Scientist: The target is a GMC oxidoreductase from Burkholderiaceae, and the binder is a nanobody, numbered sequentially along its chain.

Target: MVQVMYLGVEGVLFENRPTNVRFQRPQLGTLHLKPLPLLTTISRLIAGQPDLSVVLNSRLIADYGYRSIINMLPEPIARNTIGATIPGNRVHRRDATTSRADLLRADIRRRCPNHLVIVDASSYAIPYEYLPMAVHVNTVHPRATAAFADRILNLLYATAEMNDSETGLSA

Starting nanobody: QLQLVESGGGLVQAGGSMRLSCAASGSIDIYLMGWHRQAPGKQRELVALIVASHTNYDDSVKGRFTISRDNTKNTVYLQMNSLKVEDTAVYYCARQRLRSGRADYWGQGTQVTVSS

Backbone model:
Amino acid sequence: MVQVMYLGVEGVLFENRPTNVRFQRPQLGTLHLKPLPLLTTISRLIAGQPDLSVVLNSRLIADYGYRSIINMLPEPIARNTIGATIPGNRVHRRDATTSRADLLRADIRRRCPNHLVIVDASSYAIPYEYLPMAVHVNTVHPRATAAFADRILNLLYATAEMNDSETGLSA
Amino acid sequence: QLQLVESGGGLVQAGGSMRLSCAASGSIDIYLMGWHRQAPGKQRELVALIVASHTNYDDSVKGRFTISRDNTKNTVYLQMNSLKVEDTAVYYCARQRLRSGRADYWGQGTQVTVSS
Repeated sequence: MVQVMYLGVEGVLFENRPTNVRFQRPQLGTLHLKPLPLLTTISRLIAGQPDLSVVLNSRLIADYGYRSIINMLPEPIARNTIGATIPGNRVHRRDATTSRADLLRADIRRRCPNHLVIVDASSYAIPYEYLPMAVHVNTVHPRATAAFADRILNLLYATAEMNDSETGLSA
Repeated sequence: QLQLVESGGGLVQAGGSMRLSCAASGSIDIYLMGWHRQAPGKQRELVALIVASHTNYDDSVKGRFTISRDNTKNTVYLQMNSLKVEDTAVYYCARQRLRSGRADYWGQGTQVTVSS
């Protein structure tokens, strides 16, 4: 059983950067993106759910490469990340013409997750057919963090089965 | 390691009420928490679940039991009203896993005995 969080980076975990900054390749310790309040909450959530897989949906992968982005992430997010919606041979491209929504559709078709949640700051990145499984992070104000966390958690746990607990004892 | 400690169990007459508490040694605000029960000679069964604003109940307790939590006290509650003899069981607090409804951490349990 595969549960996947499709996780946006820009406007969710870190502030957006001006377009001209995206042409600069990160050096070790030289590119700092300002973290957003939701970063800590998502990191804690993932740390508590070792069976949750994360797939990044972010243009930063194309600009800076997959490994560079992973190295910026808190360890729980990085550890549970299994890939990105941008194919590996495109991580060095500076221009991606395929929409993030179409990249997300293609990744869902390829991975065939049993359950998914989409978390993204851009409504254009969220495929229409997956809106019921999505959290649109439309503000970075800290007071909204609890509401977004509530929505993410409700979607992640929506399929918890009342009858599945009988075999779940652990020592 | 998360520690969960249940309290509030005891003896109560049928039709009565009782509130169970589950104190956690760490934060529970972002986790799926549940109450389970095990009657003598029966398998342990899930009674109620809570995550964020979402709650869910076994059909046998809907309308009578209410799960709640206080994140500032890291405590989960089970309010049990209109108790029946068949509610007699050891009640366990648990932190649930995402996919299977299985639990990572269990409390020691608290006995609830409903007498007619």

Where do they meet?

Colleague: At the target's helical stretches around R44 and Y157, its Q49 to D51 loop, and its chain ends. All structures and outcomes here are computed, with no measurement behind them.

Scientist: What does the first round, Y31L+L32F+R95T, do?

Colleague: It scores below the start, which remains the working design. In CDR1, Y31 rested against target G48 and L32 against target Y157, while R95 in CDR3 had no steady partner. The variant cannot be placed reliably, so its contacts offer no explanation.

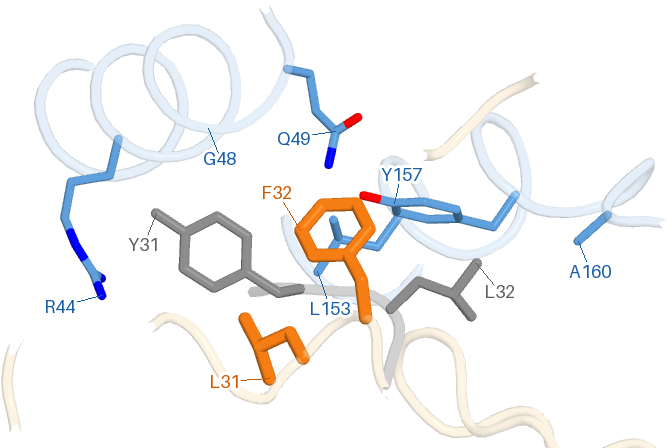
Y31L+L32F overlaid on the earlier pose near target G48 and Y157, with old side chains gray, new ones orange and target residues blue. In every panel, a dashed line is a polar contact in that particular model; only those that persist from model to model count as bonds in the text.

Scientist: And D58L, in CDR2?

Colleague: Predicted binding is about the same, so it is not kept. Aspartate and leucine both just graze target M162, which suggests that charge matters little at this peripheral position.

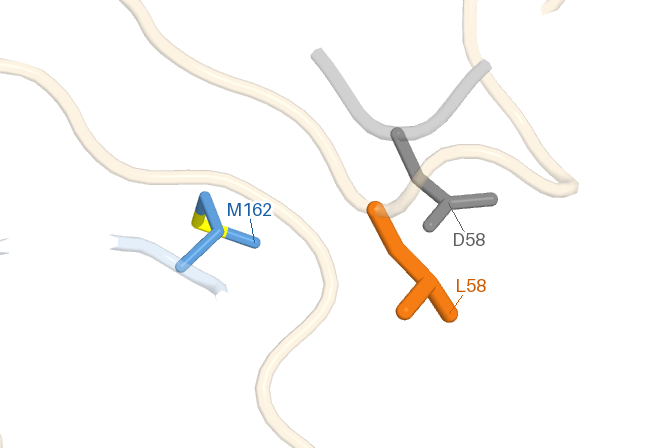
D58L beside target M162.

Scientist: How does I30V+Y57F+R99M fare?

Colleague: It is far superior by the score and becomes the working design. The smaller V30 still packs against target R44, L45 and L153, and F57 has no steady contact. M99 trades arginine's hydrogen bond to the target M1 backbone for packing against D51 and L52, keeping Q3.

The pose shifts, with binder Y31 gaining a hydrogen bond to the target R44 backbone while binder S27 loses its bond to R44. Valine may let CDR1 settle differently, but no replacement can be credited alone.

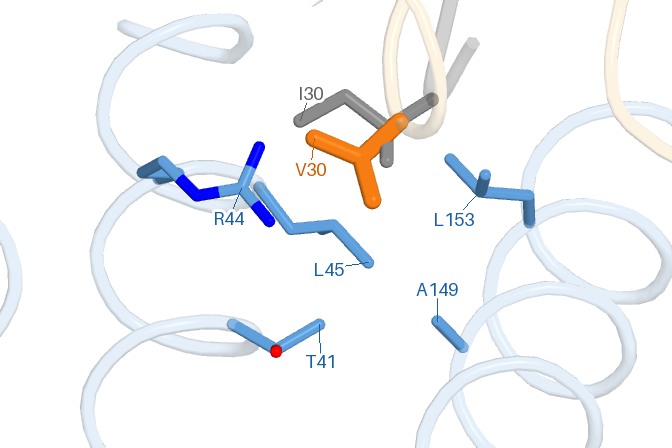
I30V among target R44, L45 and L153.

Scientist: What about L98H, in CDR3?

Colleague: Predicted binding is stronger, and the replacement carries forward. Leucine lay against target Q49, L156 and Y157, with a backbone hydrogen bond to Q49. In a shifted pose, histidine hydrogen-bonds to target D51 and touches S170, while the binder's V30 backbone bonds to Q49. These polar contacts may outweigh the lost hydrophobic packing.

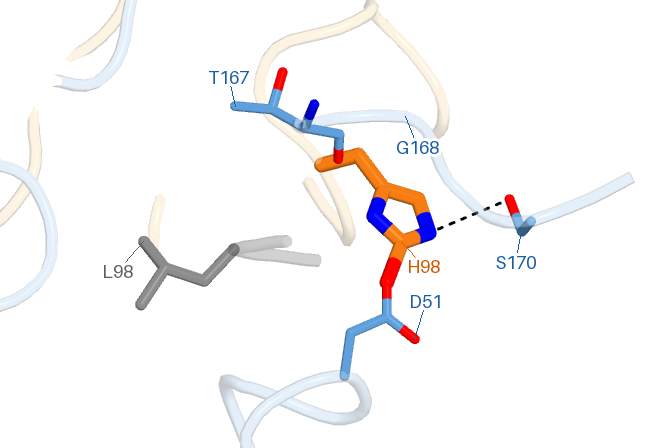
L98H near target D51 and S170, with the old binder overlaid on the new pose.

Scientist: Then L32I+H98L+M99R?

Colleague: That is predicted to destabilize the complex and is dropped. The pose moves, and L98 returns to target Q49 and L156, giving up the D51 bond. Binder positions 32 and 99 both lose their packing against target Y157 and make only glancing contacts. Leaving that aromatic ring less covered may be the cost.

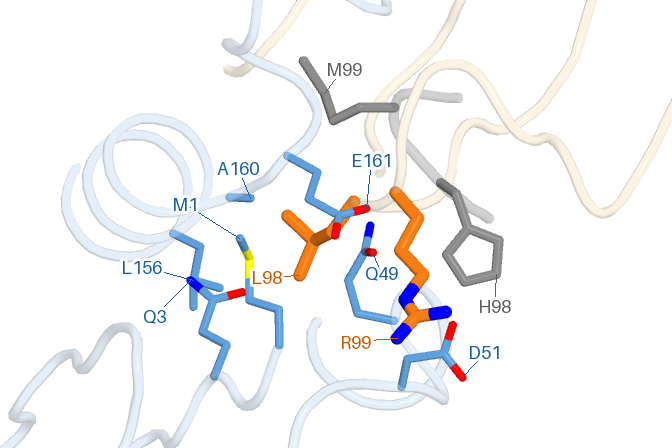
H98L+M99R near target Q49, D51, L156 and E161.

Scientist: What happens with L49I+H98I+M99T?

Colleague: It is expected to enhance affinity, making it the new working design. As the pose shifts, binder residue 49 moves from target M162 to Y157. I98 exchanges the bond to target D51 for packing against Q49, L156 and Y157, plus a backbone hydrogen bond to Q49. T99 only brushes the target, and binder Y31 regains its bond to the R44 backbone, lost with L98H. The isoleucines plausibly give target Y157 a good nonpolar surround, though their effects are not isolated.

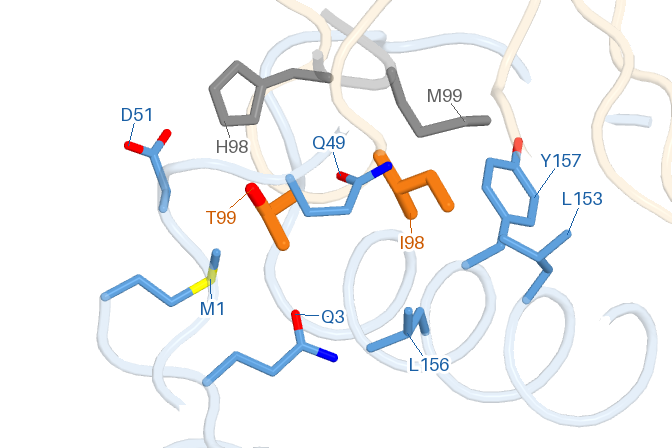
H98I+M99T near target Q49, L156 and Y157, with the old binder overlaid on the new pose.

Scientist: And F57Y+I98L+G101Y?

Colleague: It scores far below the working design. Y57 has no steady contact, and Y101 reaches target D164 and L169. L98 keeps touching target Q49 and Y157 but loses L156 and the backbone bond. Leucine made both contacts in earlier variants, so its shape alone is an unlikely explanation.

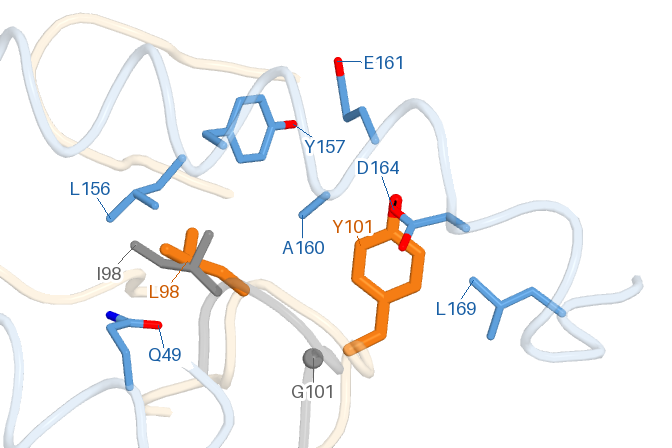
I98L+G101Y near target Q49, Y157, D164 and L169.

Scientist: What does I49V+V51F+D104Y give?

Colleague: Much weaker predicted binding. Binder I49 and V51 both leaned on target Y157, with V51 also against L153, while D104 skimmed target P50. No dependable pose emerges afterward, so crowding by the bulky phenylalanine is only a guess.

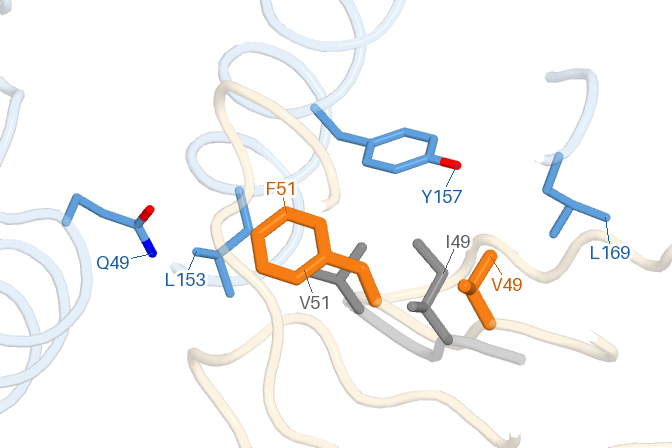
V51F+I49V near target L153 and Y157.

Scientist: How about V30E+I49A+N56S?

Colleague: It is expected to reduce affinity sharply. E30 swaps its packing for a salt bridge with target R44, but the pose shifts and binder D29 and Y31 lose their hold on that arginine. A49 hardly reaches target Y157. S56 retains the hydrogen bond to Y157 but loses the one to the target A171 backbone. The new charge pair seems merely to displace an existing one.

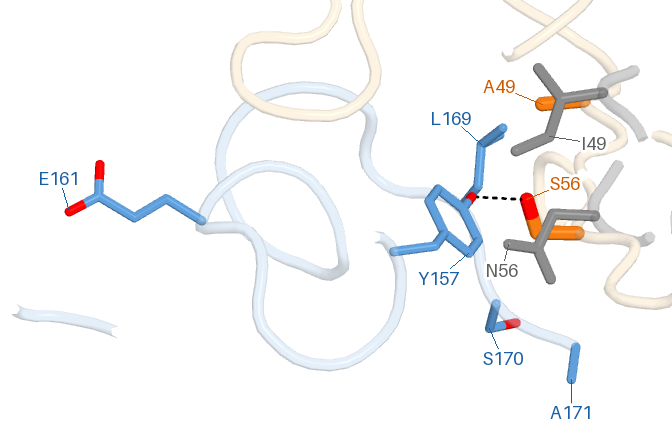
N56S+I49A near target Y157, L169 and A171.

Scientist: And I49A+V51I+T99R?

Colleague: By the score, it is far inferior. I51 keeps valine's partners, target L153 and Y157, and R99 now lies against target M1 and Q3. However, A49 loses its Y157 contact, as does binder L32. Thinner packing around that ring is again a plausible cause.

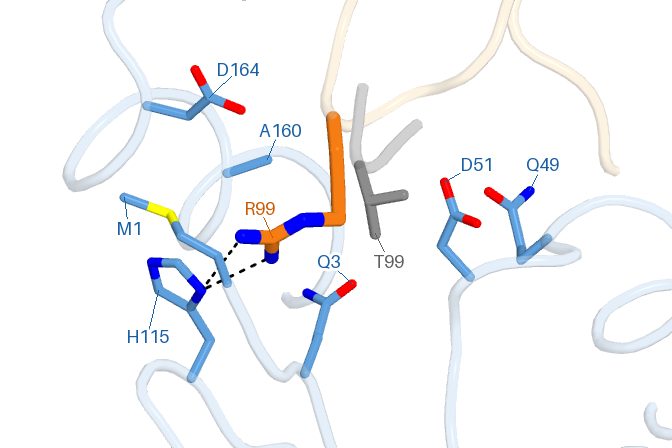
T99R near target M1 and Q3.

Scientist: What does T99S do by itself?

Colleague: It scores about level, so T99 stays. Where threonine only brushed the surface, serine hydrogen-bonds to target D51, and binder D59 gains a bond to target S170. Such bonds may gain little over those the same groups make with water.

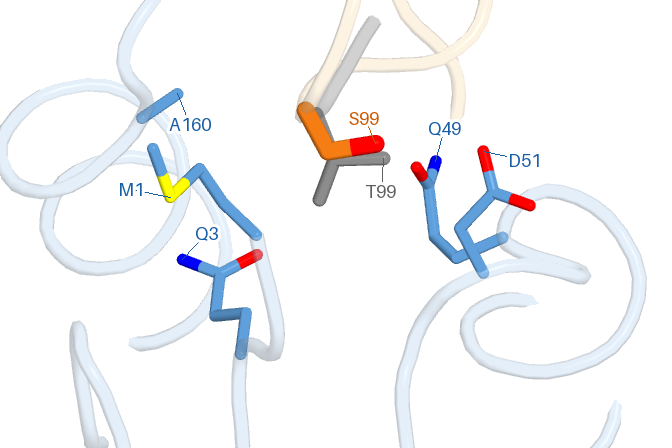
T99S near target Q49 and D51.

Scientist: And S53N+H54N+D104Y?

Colleague: Expected affinity is essentially unchanged, and the working design stands. N53 loses serine's hydrogen bonds to target N154, while binder N54 bonds to that residue in place of histidine's packing. Y104 stays marginal, and binder S27 and R97 gain bonds to target R44 and the G48 backbone, respectively. Gains and losses may cancel.

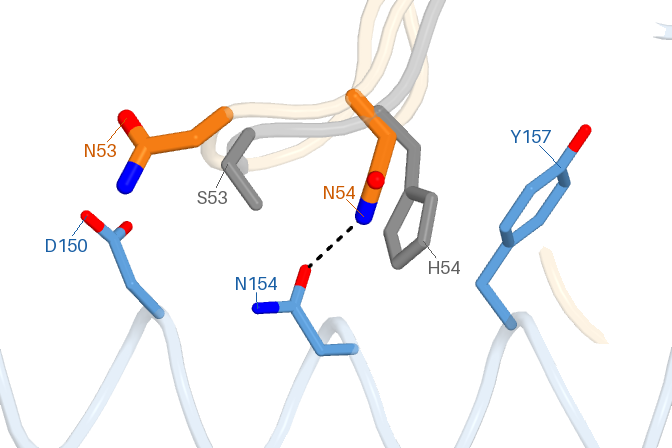
H54N+S53N near target D150, N154 and Y157.

Scientist: What comes of V30I+V51I+N56H?

Colleague: It is predicted to destabilize the complex greatly. Both isoleucines keep the valines' partners, but H56 loses asparagine's hydrogen bonds to target Y157 and A171 and its packing along the target's tail. The pose shifts, and binder Y31 lets go of target R44. Either the lost bonds or the added bulk could be responsible.

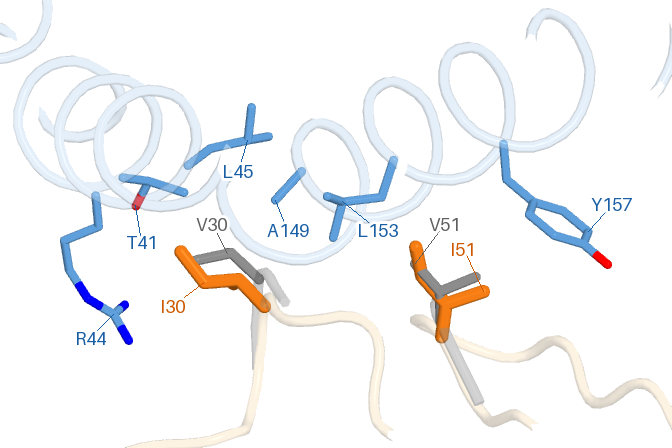
V30I+V51I near target R44, L45, L153 and Y157.

Scientist: How does D29G+I49A+V51I compare?

Colleague: Predicted binding is far weaker. Glycine removes the charge that paired with target R44, alanine shortens a side chain that met target Y157, and isoleucine enlarges one beside target L153. With no trustworthy pose, the new contacts are unknown.

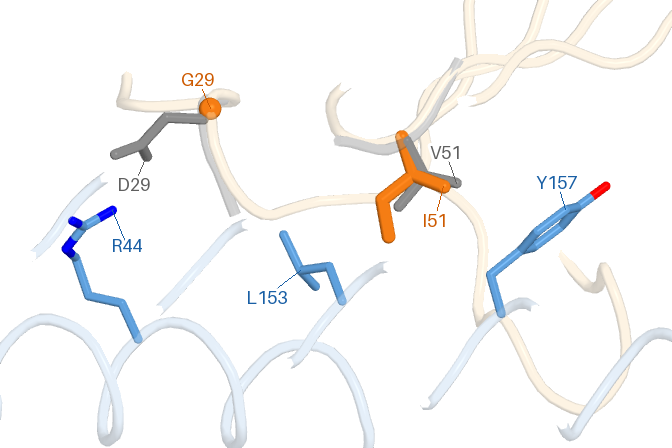
V51I+D29G overlaid on the earlier pose near target R44, L153 and Y157.

Scientist: And V30I+F57L+S100N?

Colleague: That scores far below the working design. I30 adds contact with target L153, L57 remains peripheral, and N100 turns a glancing contact with target D51 into a hydrogen bond. Yet binder Y31 loses its bond and packing with target R44, as in the other V30I round. This hints that isoleucine unsettles CDR1, without proving it.

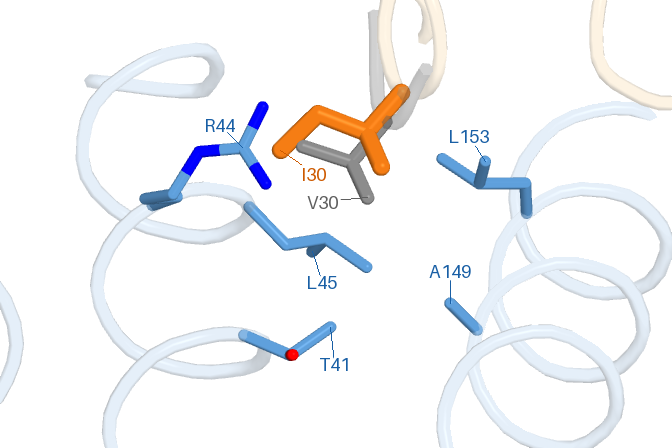
V30I among target R44, L45 and L153.

Scientist: Which design is best overall?

Colleague: The working design from round six. It carries I30V+L49I+Y57F+L98I+R99T relative to the start, scores far above it, and has a confidently predicted interface.

Final nanobody: QLQLVESGGGLVQAGGSMRLSCAASGSIDVYLMGWHRQAPGKQRELVAIIVASHTNFDDSVKGRFTISRDNTKNTVYLQMNSLKVEDTAVYYCARQRITSGRADYWGQGTQVTVSS

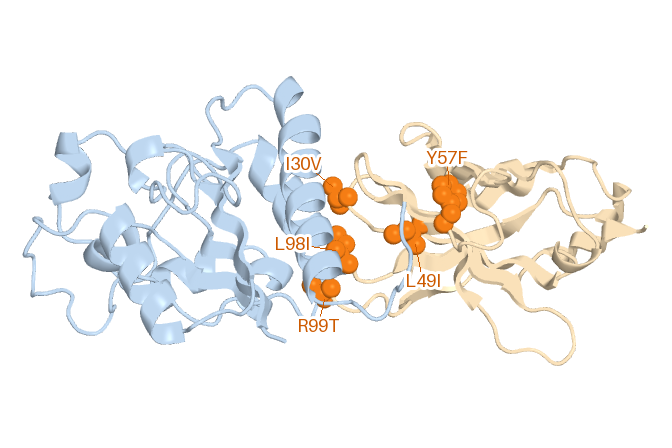
The final complex, with the target pale blue, the binder pale orange and side chains that differ from the start as orange spheres.

Scientist: So what does this target want from a binder?

Colleague: The predictions favor medium-sized aliphatic side chains around target Y157 and its neighbors L153 and L156, supplied by binder L32, I49, V51 and I98. At target R44, they favor an acidic D29, a compact V30 and a Y31 that reaches the arginine's backbone. Polar contacts complete the site: binder N56 bonds to target Y157 and A171, binder 53 or 54 to target N154, and binder R97 pairs with target D51. Binder position 58 tolerates leucine, and 99 accepts threonine or serine.

Variants that shrink binder residue 49, enlarge 30 or 51, replace D29 or N56, or restore R99 all score below their working designs. Those replacements always come in combinations, so each is a caution rather than a rule. Extra hydrogen bonds alone do not ensure stronger predicted binding, and the predictions favor keeping the packing around target R44 and Y157 intact.